The target is a bacterial protein annotated as an antibiotic biosynthesis monooxygenase. Its sequence is: MILRAWTGRIRTADEAEYAAYIEATGGREYLATPGCLGWQMIFRDLGDGTSEVSTLSWWTGMDAIHGFAGPEPERAVYYPEDDRFLLDRPPQVRHHRVVAGALPTGG

The binding site spans several helical segments and the loops beside them, mixing exposed nonpolar side chains with charges of both signs. The binder is an antibody Fv that starts as: VH: QVQLVQSGAEVKKPGASVKVSCKASGYTFGPSTIHWVRQAPGQGLEWMGRILYVLGWTKYAPRLQDRVTMTRDTSTSTVYMELSSLRSEDTAVYYCARFPIRPWQKDYWGQGTTVTVSS VL: DVVMTQSPLSLPVTLGQPASISCKSSQSLLDRNGYTKLNWFQQRPGQSPRRLIYEVSKRDSGVPDRFSGSGSGTDFTLKISRVEAEDVGVYYCMQSTYDPYTFGQGTRLEIK

The two are predicted to dock like this:
Amino acid sequence: MILRAWTGRIRTADEAEYAAYIEATGGREYLATPGCLGWQMIFRDLGDGTSEVSTLSWWTGMDAIHGFAGPEPERAVYYPEDDRFLLDRPPQVRHHRVVAGALPTGG
Amino acid sequence: QVQLVQSGAEVKKPGASVKVSCKASGYTFGPSTIHWVRQAPGQGLEWMGRILYVLGWTKYAPRLQDRVTMTRDTSTSTVYMELSSLRSEDTAVYYCARFPIRPWQKDYWGQGTTVTVSS
Amino acid sequence: DVVMTQSPLSLPVTLGQPASISCKSSQSLLDRNGYTKLNWFQQRPGQSPRRLIYEVSKRDSGVPDRFSGSGSGTDFTLKISRVEAEDVGVYYCMQSTYDPYTFGQGTRLEIK
């Protein structure tokens, strides 16, 4: 099992609109991609009017991630209106081998 | 099979409006953007704008933004382009296209809709 | 707006010979993610356009390997190593780095 982690920065005032935008775009595509086991979006208020945002997605393996991200899996998948929101973005997406843990049950 | 099917040819007088439809068949548009590109007779391609299908957010070419409106109907998997205050120089073939968000995916184009503006 | 300038505008070619089309942009097409969004489209007679090349040099699925793209900065080239009869049509470069998206004028490829 692989965790794909992307982290960027947005204006705190935009958190709700950005979350709805990502749910309608990338979130829908995660759930539609074979081998995606789940995803979450998380925010951290940085205290300066901006927030760190991460998308976390769990995958059966790198073959499934290739189906989502194409032949260059460290490349982020950006959506058409990302430039309205993103103040910072990483040069690469990181993949982590999941070796231990338990996910929260229920909703 | 993925298809974009556009409405039929239109003949209009100067000052009128035209509304062209573009319907997805064989898939839903999903989180894609749908672009409109026109081509005057014997001329090149001109990008008119785009609509983010799932949210209805639009971006228009500055030279057209006061005359063009793009909308969608998610219940019928259809997008529309309306061009108002028509002029003879708006005579063109109008294409809808899905440009892929993930750049390694295919583009898809409608068959084109001929709009003729004549007095 | 980013101006895209193609040359030549008319390109008569003998079957089996190479063809080369130049495209120059009025500014760099490198986006904030490190990608150069220069595309090449083909429009066969009487048909809708289709994309051949994205991000300067990457071929779309199903595009023959005789098509290749190259370039950097503001100067880009589409090459066809051996022109076939089915290659007749108009070729457009297009930038999608900046709004509005802009096309070159087109290059009409014909068999002489």

Residues are numbered sequentially along each chain, not by an antibody scheme. At the start, heavy-chain CDR-H1 and CDR-H2 cover target Y21, A24, T25 and P80, CDR-H3 reaches target E29 and F68, and the light chain lies against target R75, D83 and R89. All structures and binding outcomes here are computational estimates, and none has been measured.

Does heavy-chain L52->Y improve, impair or maintain binding? It likely impairs it severely. In CDR-H2, this leucine rests against target Y21 and P80, whose rings offer a good surface for an aliphatic side chain. The tyrosine variant yields no reliable model of the complex, so a need for leucine's particular shape is only an inference. The starting design remains the current lead.

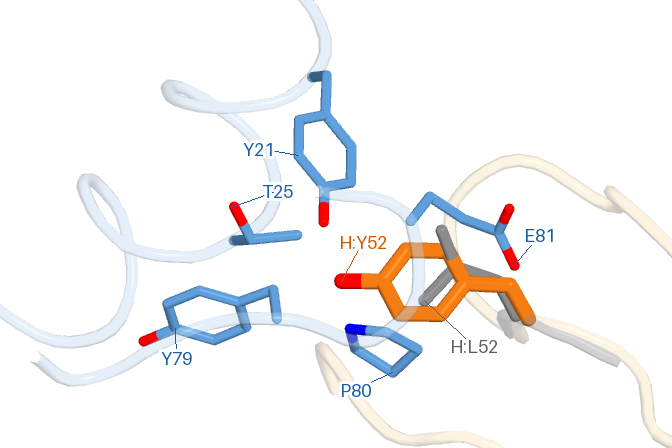
Heavy-chain L52->Y beside target Y21, T25 and P80, with the old side chain gray, the new one orange and target residues blue. Only one of the repeated predictions is pictured each time, with dashes for its possible hydrogen bonds; the text counts only contacts that most of the models share.

Does the heavy-chain R102->T variant bind more tightly than the current lead? No, predicted binding is weaker. This CDR-H3 arginine forms a salt bridge with target E29, hydrogen-bonds to the backbone of target F68, and lies against target F68 and V77. The variant cannot be placed with confidence, but a short, neutral threonine presumably lacks the reach and charge for that job. Arginine stays.

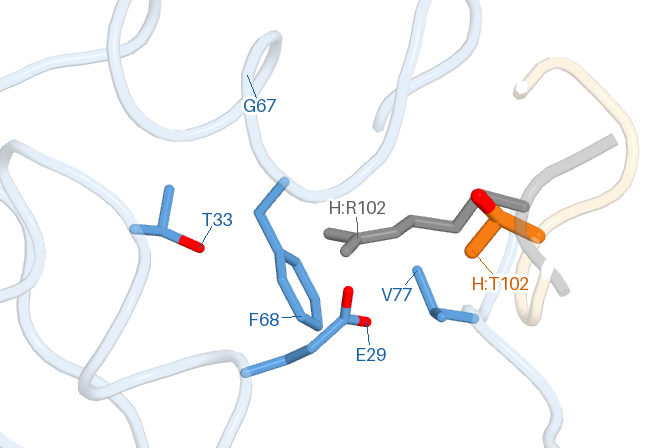
Heavy-chain R102->T with target E29, F68 and V77.

After light-chain E55->K, how well does the antibody bind? Probably better than before. The CDR-L2 glutamate gives up a salt bridge with target R75, and the lysine finds no lasting partner. Elsewhere, light-chain K37 gains a salt bridge with target D83, and light-chain R32 no longer sits near the like charge of target R89. These changes may help, but the contacts do not settle it: light-chain D31 now approaches the acidic target D83, and light-chain N33 loses contact with target Y78. The variant becomes the current lead.

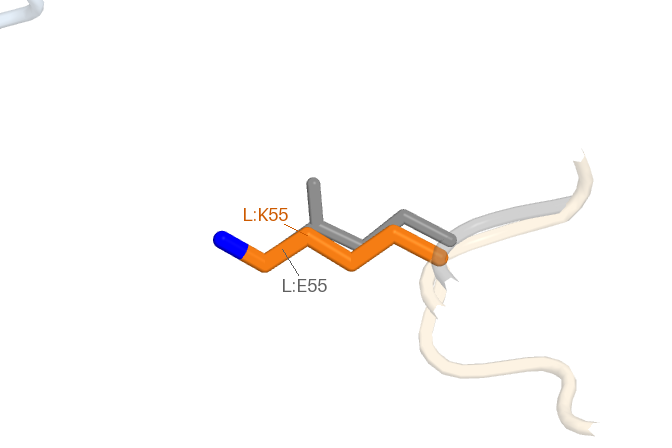
Light-chain E55->K, with the old binder laid onto the new pose and no target residue near enough to draw.

Would you keep or drop heavy-chain L52->I? Drop it, as predicted binding suffers badly. Isoleucine retains leucine's contact with target Y21 and adds target E81, but the antibody shifts: heavy-chain W57 leaves target Y21, and heavy-chain T33 trades target P80 for E81. The two side chains are the same size, which suggests that shape matters here, including where the side chain branches.

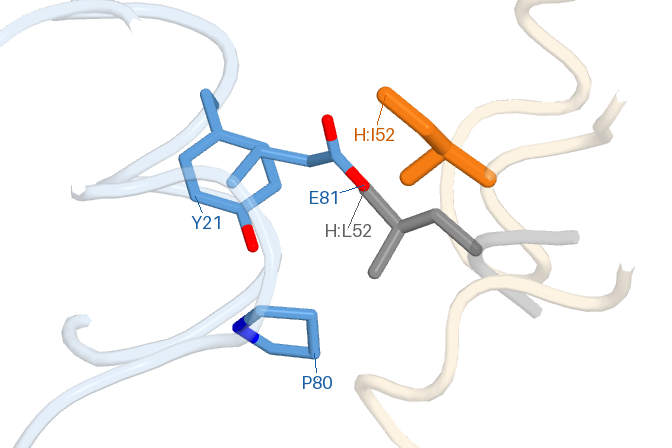
Heavy-chain L52->I with target Y21, P80 and E81.

Is light-chain N33->Y likely to improve, impair or maintain binding? It likely improves it. In CDR-L1, the asparagine touches only target R89, hydrogen-bonding to its backbone. Tyrosine spreads across target D83, L86, D88 and R89 and bonds to the backbone of target L86. A broad ring with a polar tip seems well suited to this loop's exposed backbone and mixed side chains. The substitution is carried forward.

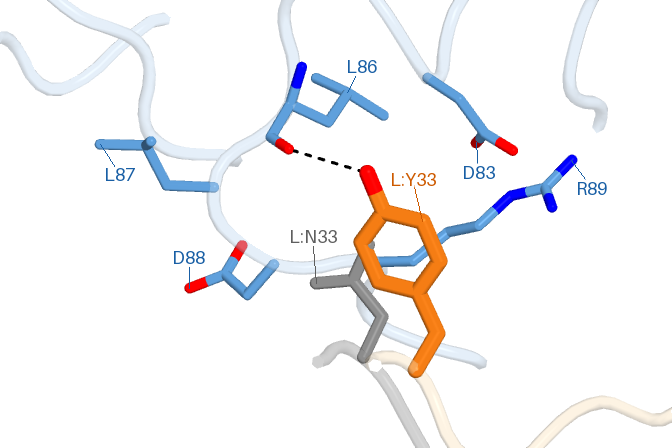
Light-chain N33->Y with target D83, L86, D88 and R89.

Does heavy-chain P31->Y/T33->W give tighter binding than the current lead? No, modelled binding is weaker. In CDR-H1, the new tyrosine keeps proline's contacts with target T25 and E29 and exchanges target Y79 for R28. The tryptophan adds target Y21, T25 and Y79 to threonine's contact with target P80. Meanwhile, heavy-chain W104 loses target A69 and P71. Local gains may come at a cost elsewhere, though neither substitution can be blamed individually. Both are dropped.

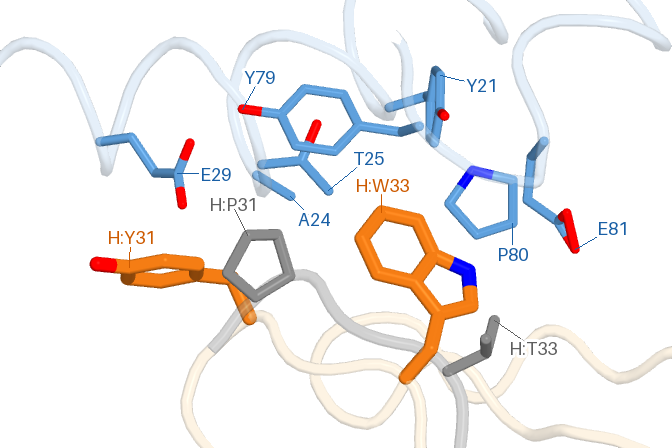
Heavy-chain P31->Y/T33->W with target Y21, T25, E29, Y79 and P80.

How well does the antibody bind after heavy-chain S32->M? Probably less well than before. Serine only grazes target P80, and the longer methionine does the same, so its nonpolar side chain apparently finds little to cover in this pose. Heavy-chain W104 gains target F68 while light-chain Y35 loses target R89, an exchange that does not clearly explain the decline. The current lead is unchanged.

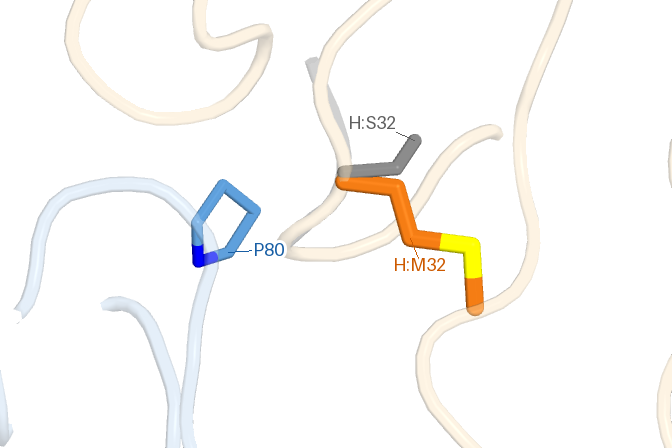
Heavy-chain S32->M beside target P80.

Is light-chain Y33->E worth keeping? No, binding is expected to suffer. Glutamate still touches target R89, but it loses tyrosine's packing against target D83, L86 and D88 and the hydrogen bond to the loop's backbone. It also brings a negative charge near target D83. Losing the ring's coverage is a plausible cause, perhaps compounded by repulsion.

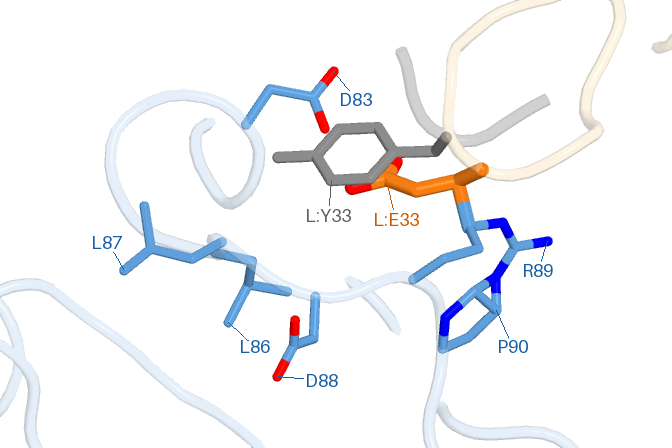
Light-chain Y33->E with target D83, L86, D88 and R89.

Would heavy-chain P31->R/R102->L improve, impair or maintain binding? It likely impairs it greatly. In the current lead, the proline lies against target T25, E29 and Y79, while the arginine pairs with target E29 and hydrogen-bonds to target Y79 and the F68 backbone. No dependable pose emerges for the variant. Leucine cannot supply those polar bonds, which fits the earlier threonine result, but this step does not separate the two substitutions. Neither is kept.

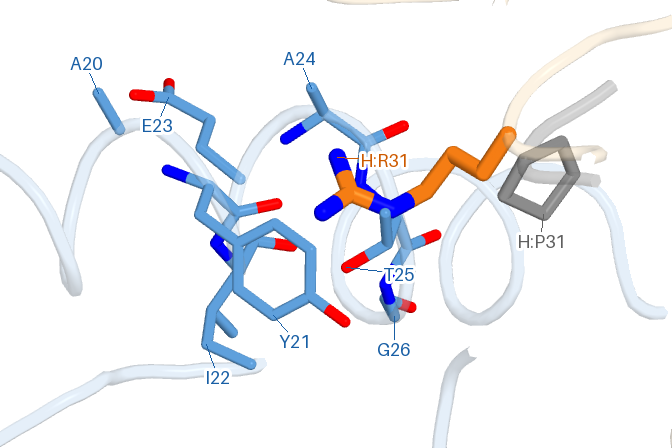
Heavy-chain P31->R near target Y21, A24 and T25, with the variant laid onto the earlier design's pose.

With light-chain Y33 now in place, does heavy-chain L52->I tighten binding? No, computed binding is again far weaker. Leucine touches target Y21 and E81 in the current lead, and this time the isoleucine variant has no trustworthy pose. The same outcome in two backgrounds strengthens the inference that hydrophobicity alone is not enough here. Leucine stays.

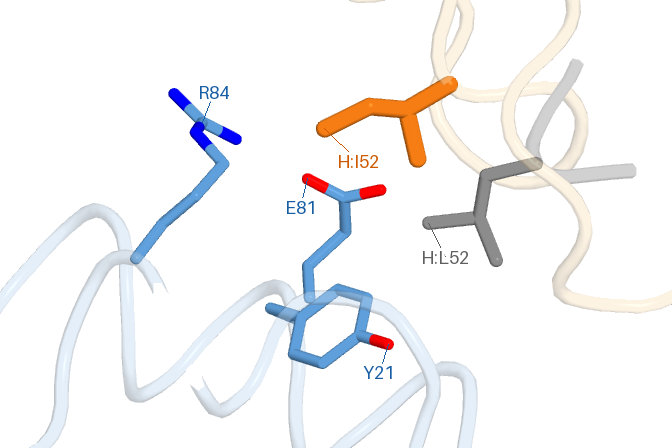
Heavy-chain L52->I with target Y21, E81 and R84.

After heavy-chain S32->M/T33->Y, how well does the antibody bind? Probably better than before. The pose shifts, and where serine only brushed target P80, methionine lies against target T25, E29 and Y79. Tyrosine keeps threonine's contact with target P80 and adds packing and a hydrogen bond to target E81. Heavy-chain F29 gains a backbone hydrogen bond to target R28, while heavy-chain P31 leaves the patch that methionine now occupies.

Methionine alone was unfavorable, so the tyrosine may help seat the loop where methionine becomes useful. Tyrosine is not tested alone, however, and the gain belongs to the pair. Both enter the current lead.

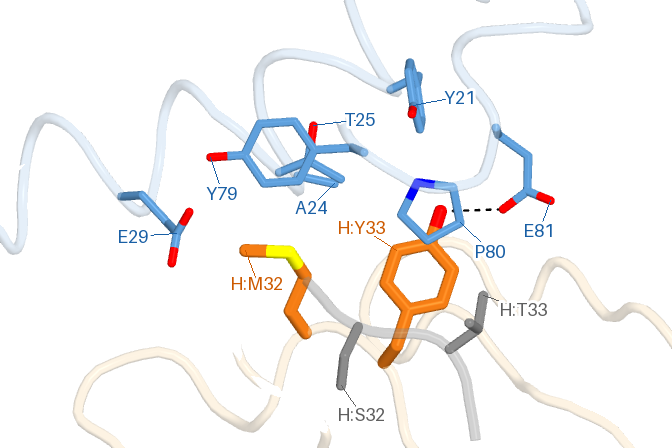
Heavy-chain S32->M/T33->Y with target T25, E29, Y79, P80 and E81.

In this new background, would you keep or drop light-chain Y33->E? Drop it, since modelled binding suffers. The tyrosine now covers target Y78, D83, L86 and P90 and hydrogen-bonds to target D83. Glutamate touches target Y78 and forms a salt bridge with target R89, but leaves the rest of that patch bare, and light-chain Y35 loses target Y78. Even a favorable charge pair seems unable to replace the ring.

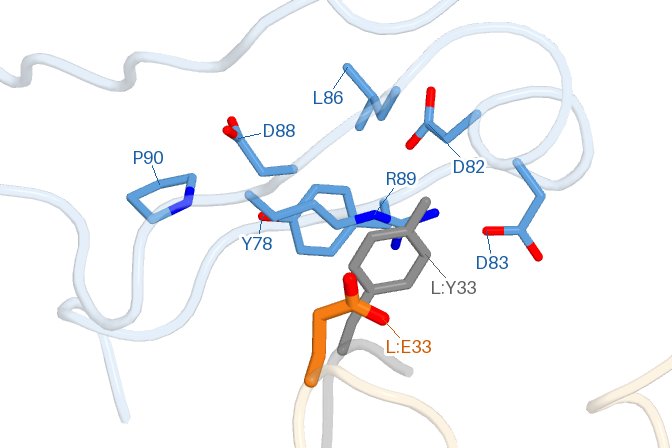
Light-chain Y33->E with target Y78, D83, L86, R89 and P90.

Does heavy-chain L52->W/V54->L improve, impair or maintain binding? It likely impairs it sharply. The original leucine touches target Y21, and the valine touches target A24 and R28, all along one helix face. Both replacements are larger, and the variant cannot be modelled reliably on the target. A poor fit at heavy-chain position 52 would agree with earlier steps, though each substitution's share is unknown. The pair is discarded.

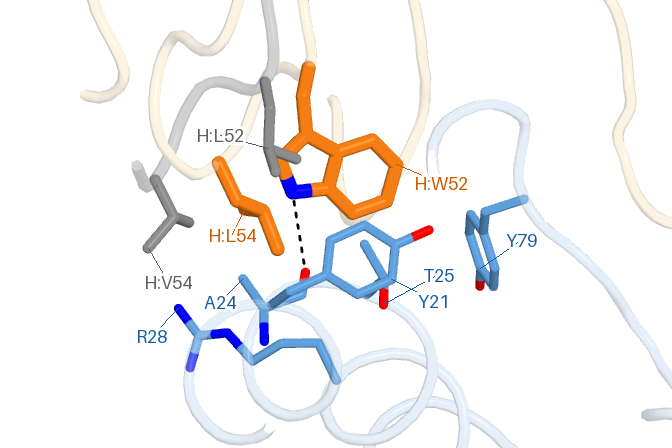
Heavy-chain L52->W/V54->L with target Y21, A24, T25 and R28.

Does the heavy-chain W104->F variant bind more tightly than the current lead? Yes, it is predicted to. Either ring at this CDR-H3 position touches only target G67. The gains appear elsewhere, as heavy-chain P103 meets target F68 and heavy-chain L52 adds target A24 and T25. The smaller ring may let the heavy-chain loops settle more snugly. This variant becomes the current lead.

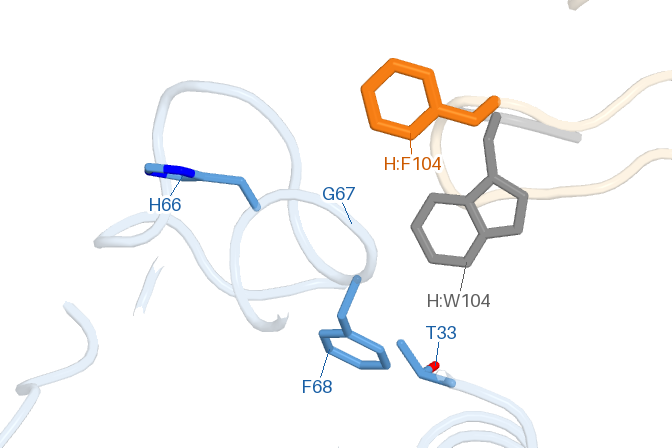
Heavy-chain W104->F with target H66, G67 and F68.

How does binding fare after heavy-chain Y33->R? It is probably much weaker than before. Arginine replaces tyrosine's hydrogen bond to target E81 with a salt bridge and touches target Y79 and P80. Yet heavy-chain M32 loses target T25 and E29, and heavy-chain F29 loses its backbone bond to target R28. The tyrosine ring may support the arrangement of CDR-H1 in a way that flexible arginine cannot. Tyrosine stays.

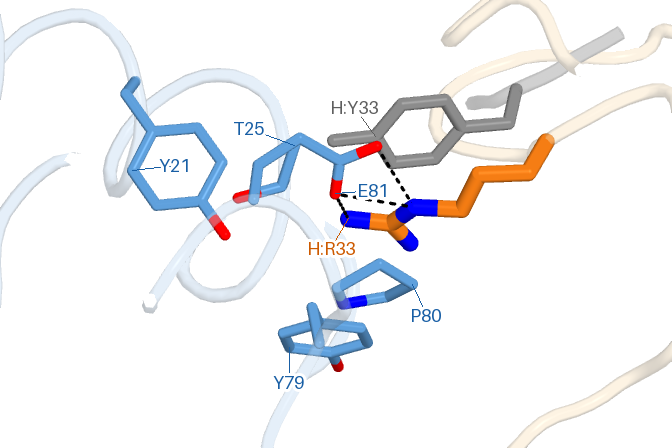
Heavy-chain Y33->R with target Y79, P80 and E81.

Should heavy-chain M32->I/R50->M be kept or dropped? It should be dropped, because predicted binding falls steeply. Isoleucine makes no consistent contact where methionine reached target T25, E29 and Y79. In CDR-H2, the new methionine still touches target P80 but cannot reproduce arginine's salt bridge with target E81. Lost reach, lost charge or both could be responsible.

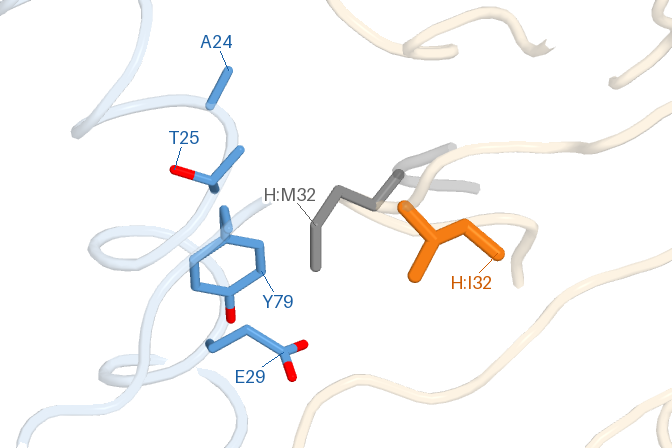
Heavy-chain M32->I with target T25, E29 and Y79.

Would you expect heavy-chain L55->Y to improve, impair or maintain binding? It likely impairs it. This CDR-H2 leucine covers target A20, Y21 and A24, whereas tyrosine keeps only the two alanines. Heavy-chain L52 also loses target Y21 and T25, and heavy-chain W57 loses target E81. The longer, rigid side chain may prop the loop away from the helix, and it is not kept.

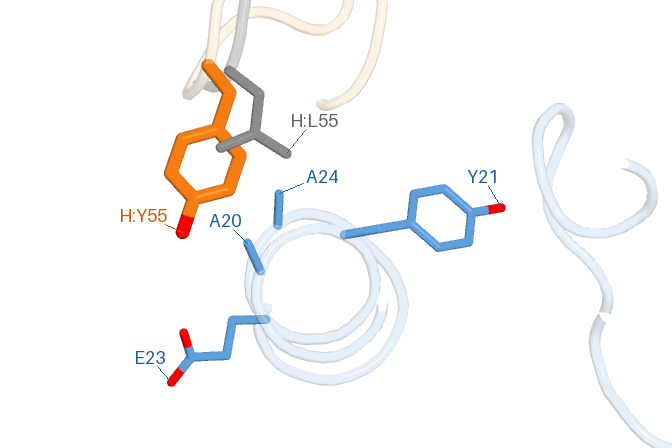
Heavy-chain L55->Y with target A20, Y21 and A24.

The best design overall combines heavy-chain S32->M/T33->Y/W104->F with light-chain N33->Y/E55->K. Its interface is modelled with confidence, and it is predicted to bind far better than the start. Its sequence is: VH: QVQLVQSGAEVKKPGASVKVSCKASGYTFGPMYIHWVRQAPGQGLEWMGRILYVLGWTKYAPRLQDRVTMTRDTSTSTVYMELSSLRSEDTAVYYCARFPIRPFQKDYWGQGTTVTVSS VL: DVVMTQSPLSLPVTLGQPASISCKSSQSLLDRYGYTKLNWFQQRPGQSPRRLIYKVSKRDSGVPDRFSGSGSGTDFTLKISRVEAEDVGVYYCMQSTYDPYTFGQGTRLEIK

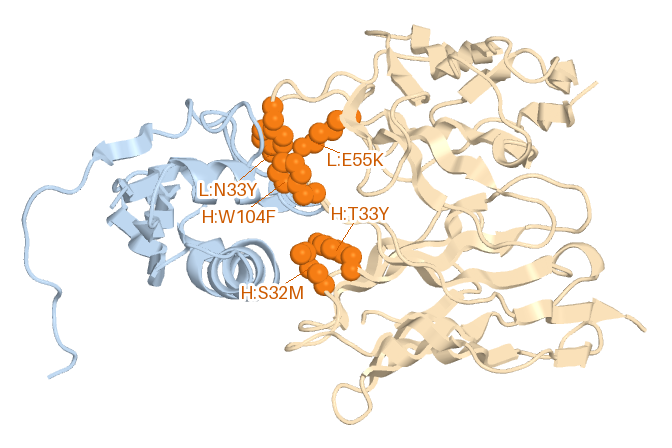
The final complex, with the target pale blue, the binder pale orange and side chains that differ from the start as orange spheres.

Against this target, the predictions favor aliphatic side chains on the helix face around target Y21 and A24, supplied by heavy-chain L52, V54 and L55, with leucine especially important at position 52. They favor heavy-chain M32 and Y33 together, the methionine reaching target T25, E29 and Y79 and the ring covering target P80 and E81. Heavy-chain R102 offers target E29 a long, positive partner, and heavy-chain R50 does likewise for target E81, although its contribution is not isolated. Phenylalanine is preferred to tryptophan at heavy-chain position 104. In the light chain, the models favor tyrosine at position 33, across target D83, L86 and P90, and lysine over glutamate at position 55, apparently through indirect effects.

The predictions argue against reshaping or enlarging the CDR-H2 leucines, removing the arginine at heavy-chain position 102, or exchanging either chain's Y33 for the charged residues tried. At those tyrosines, a ring that packs well and hydrogen-bonds is expected to serve better than a new salt bridge.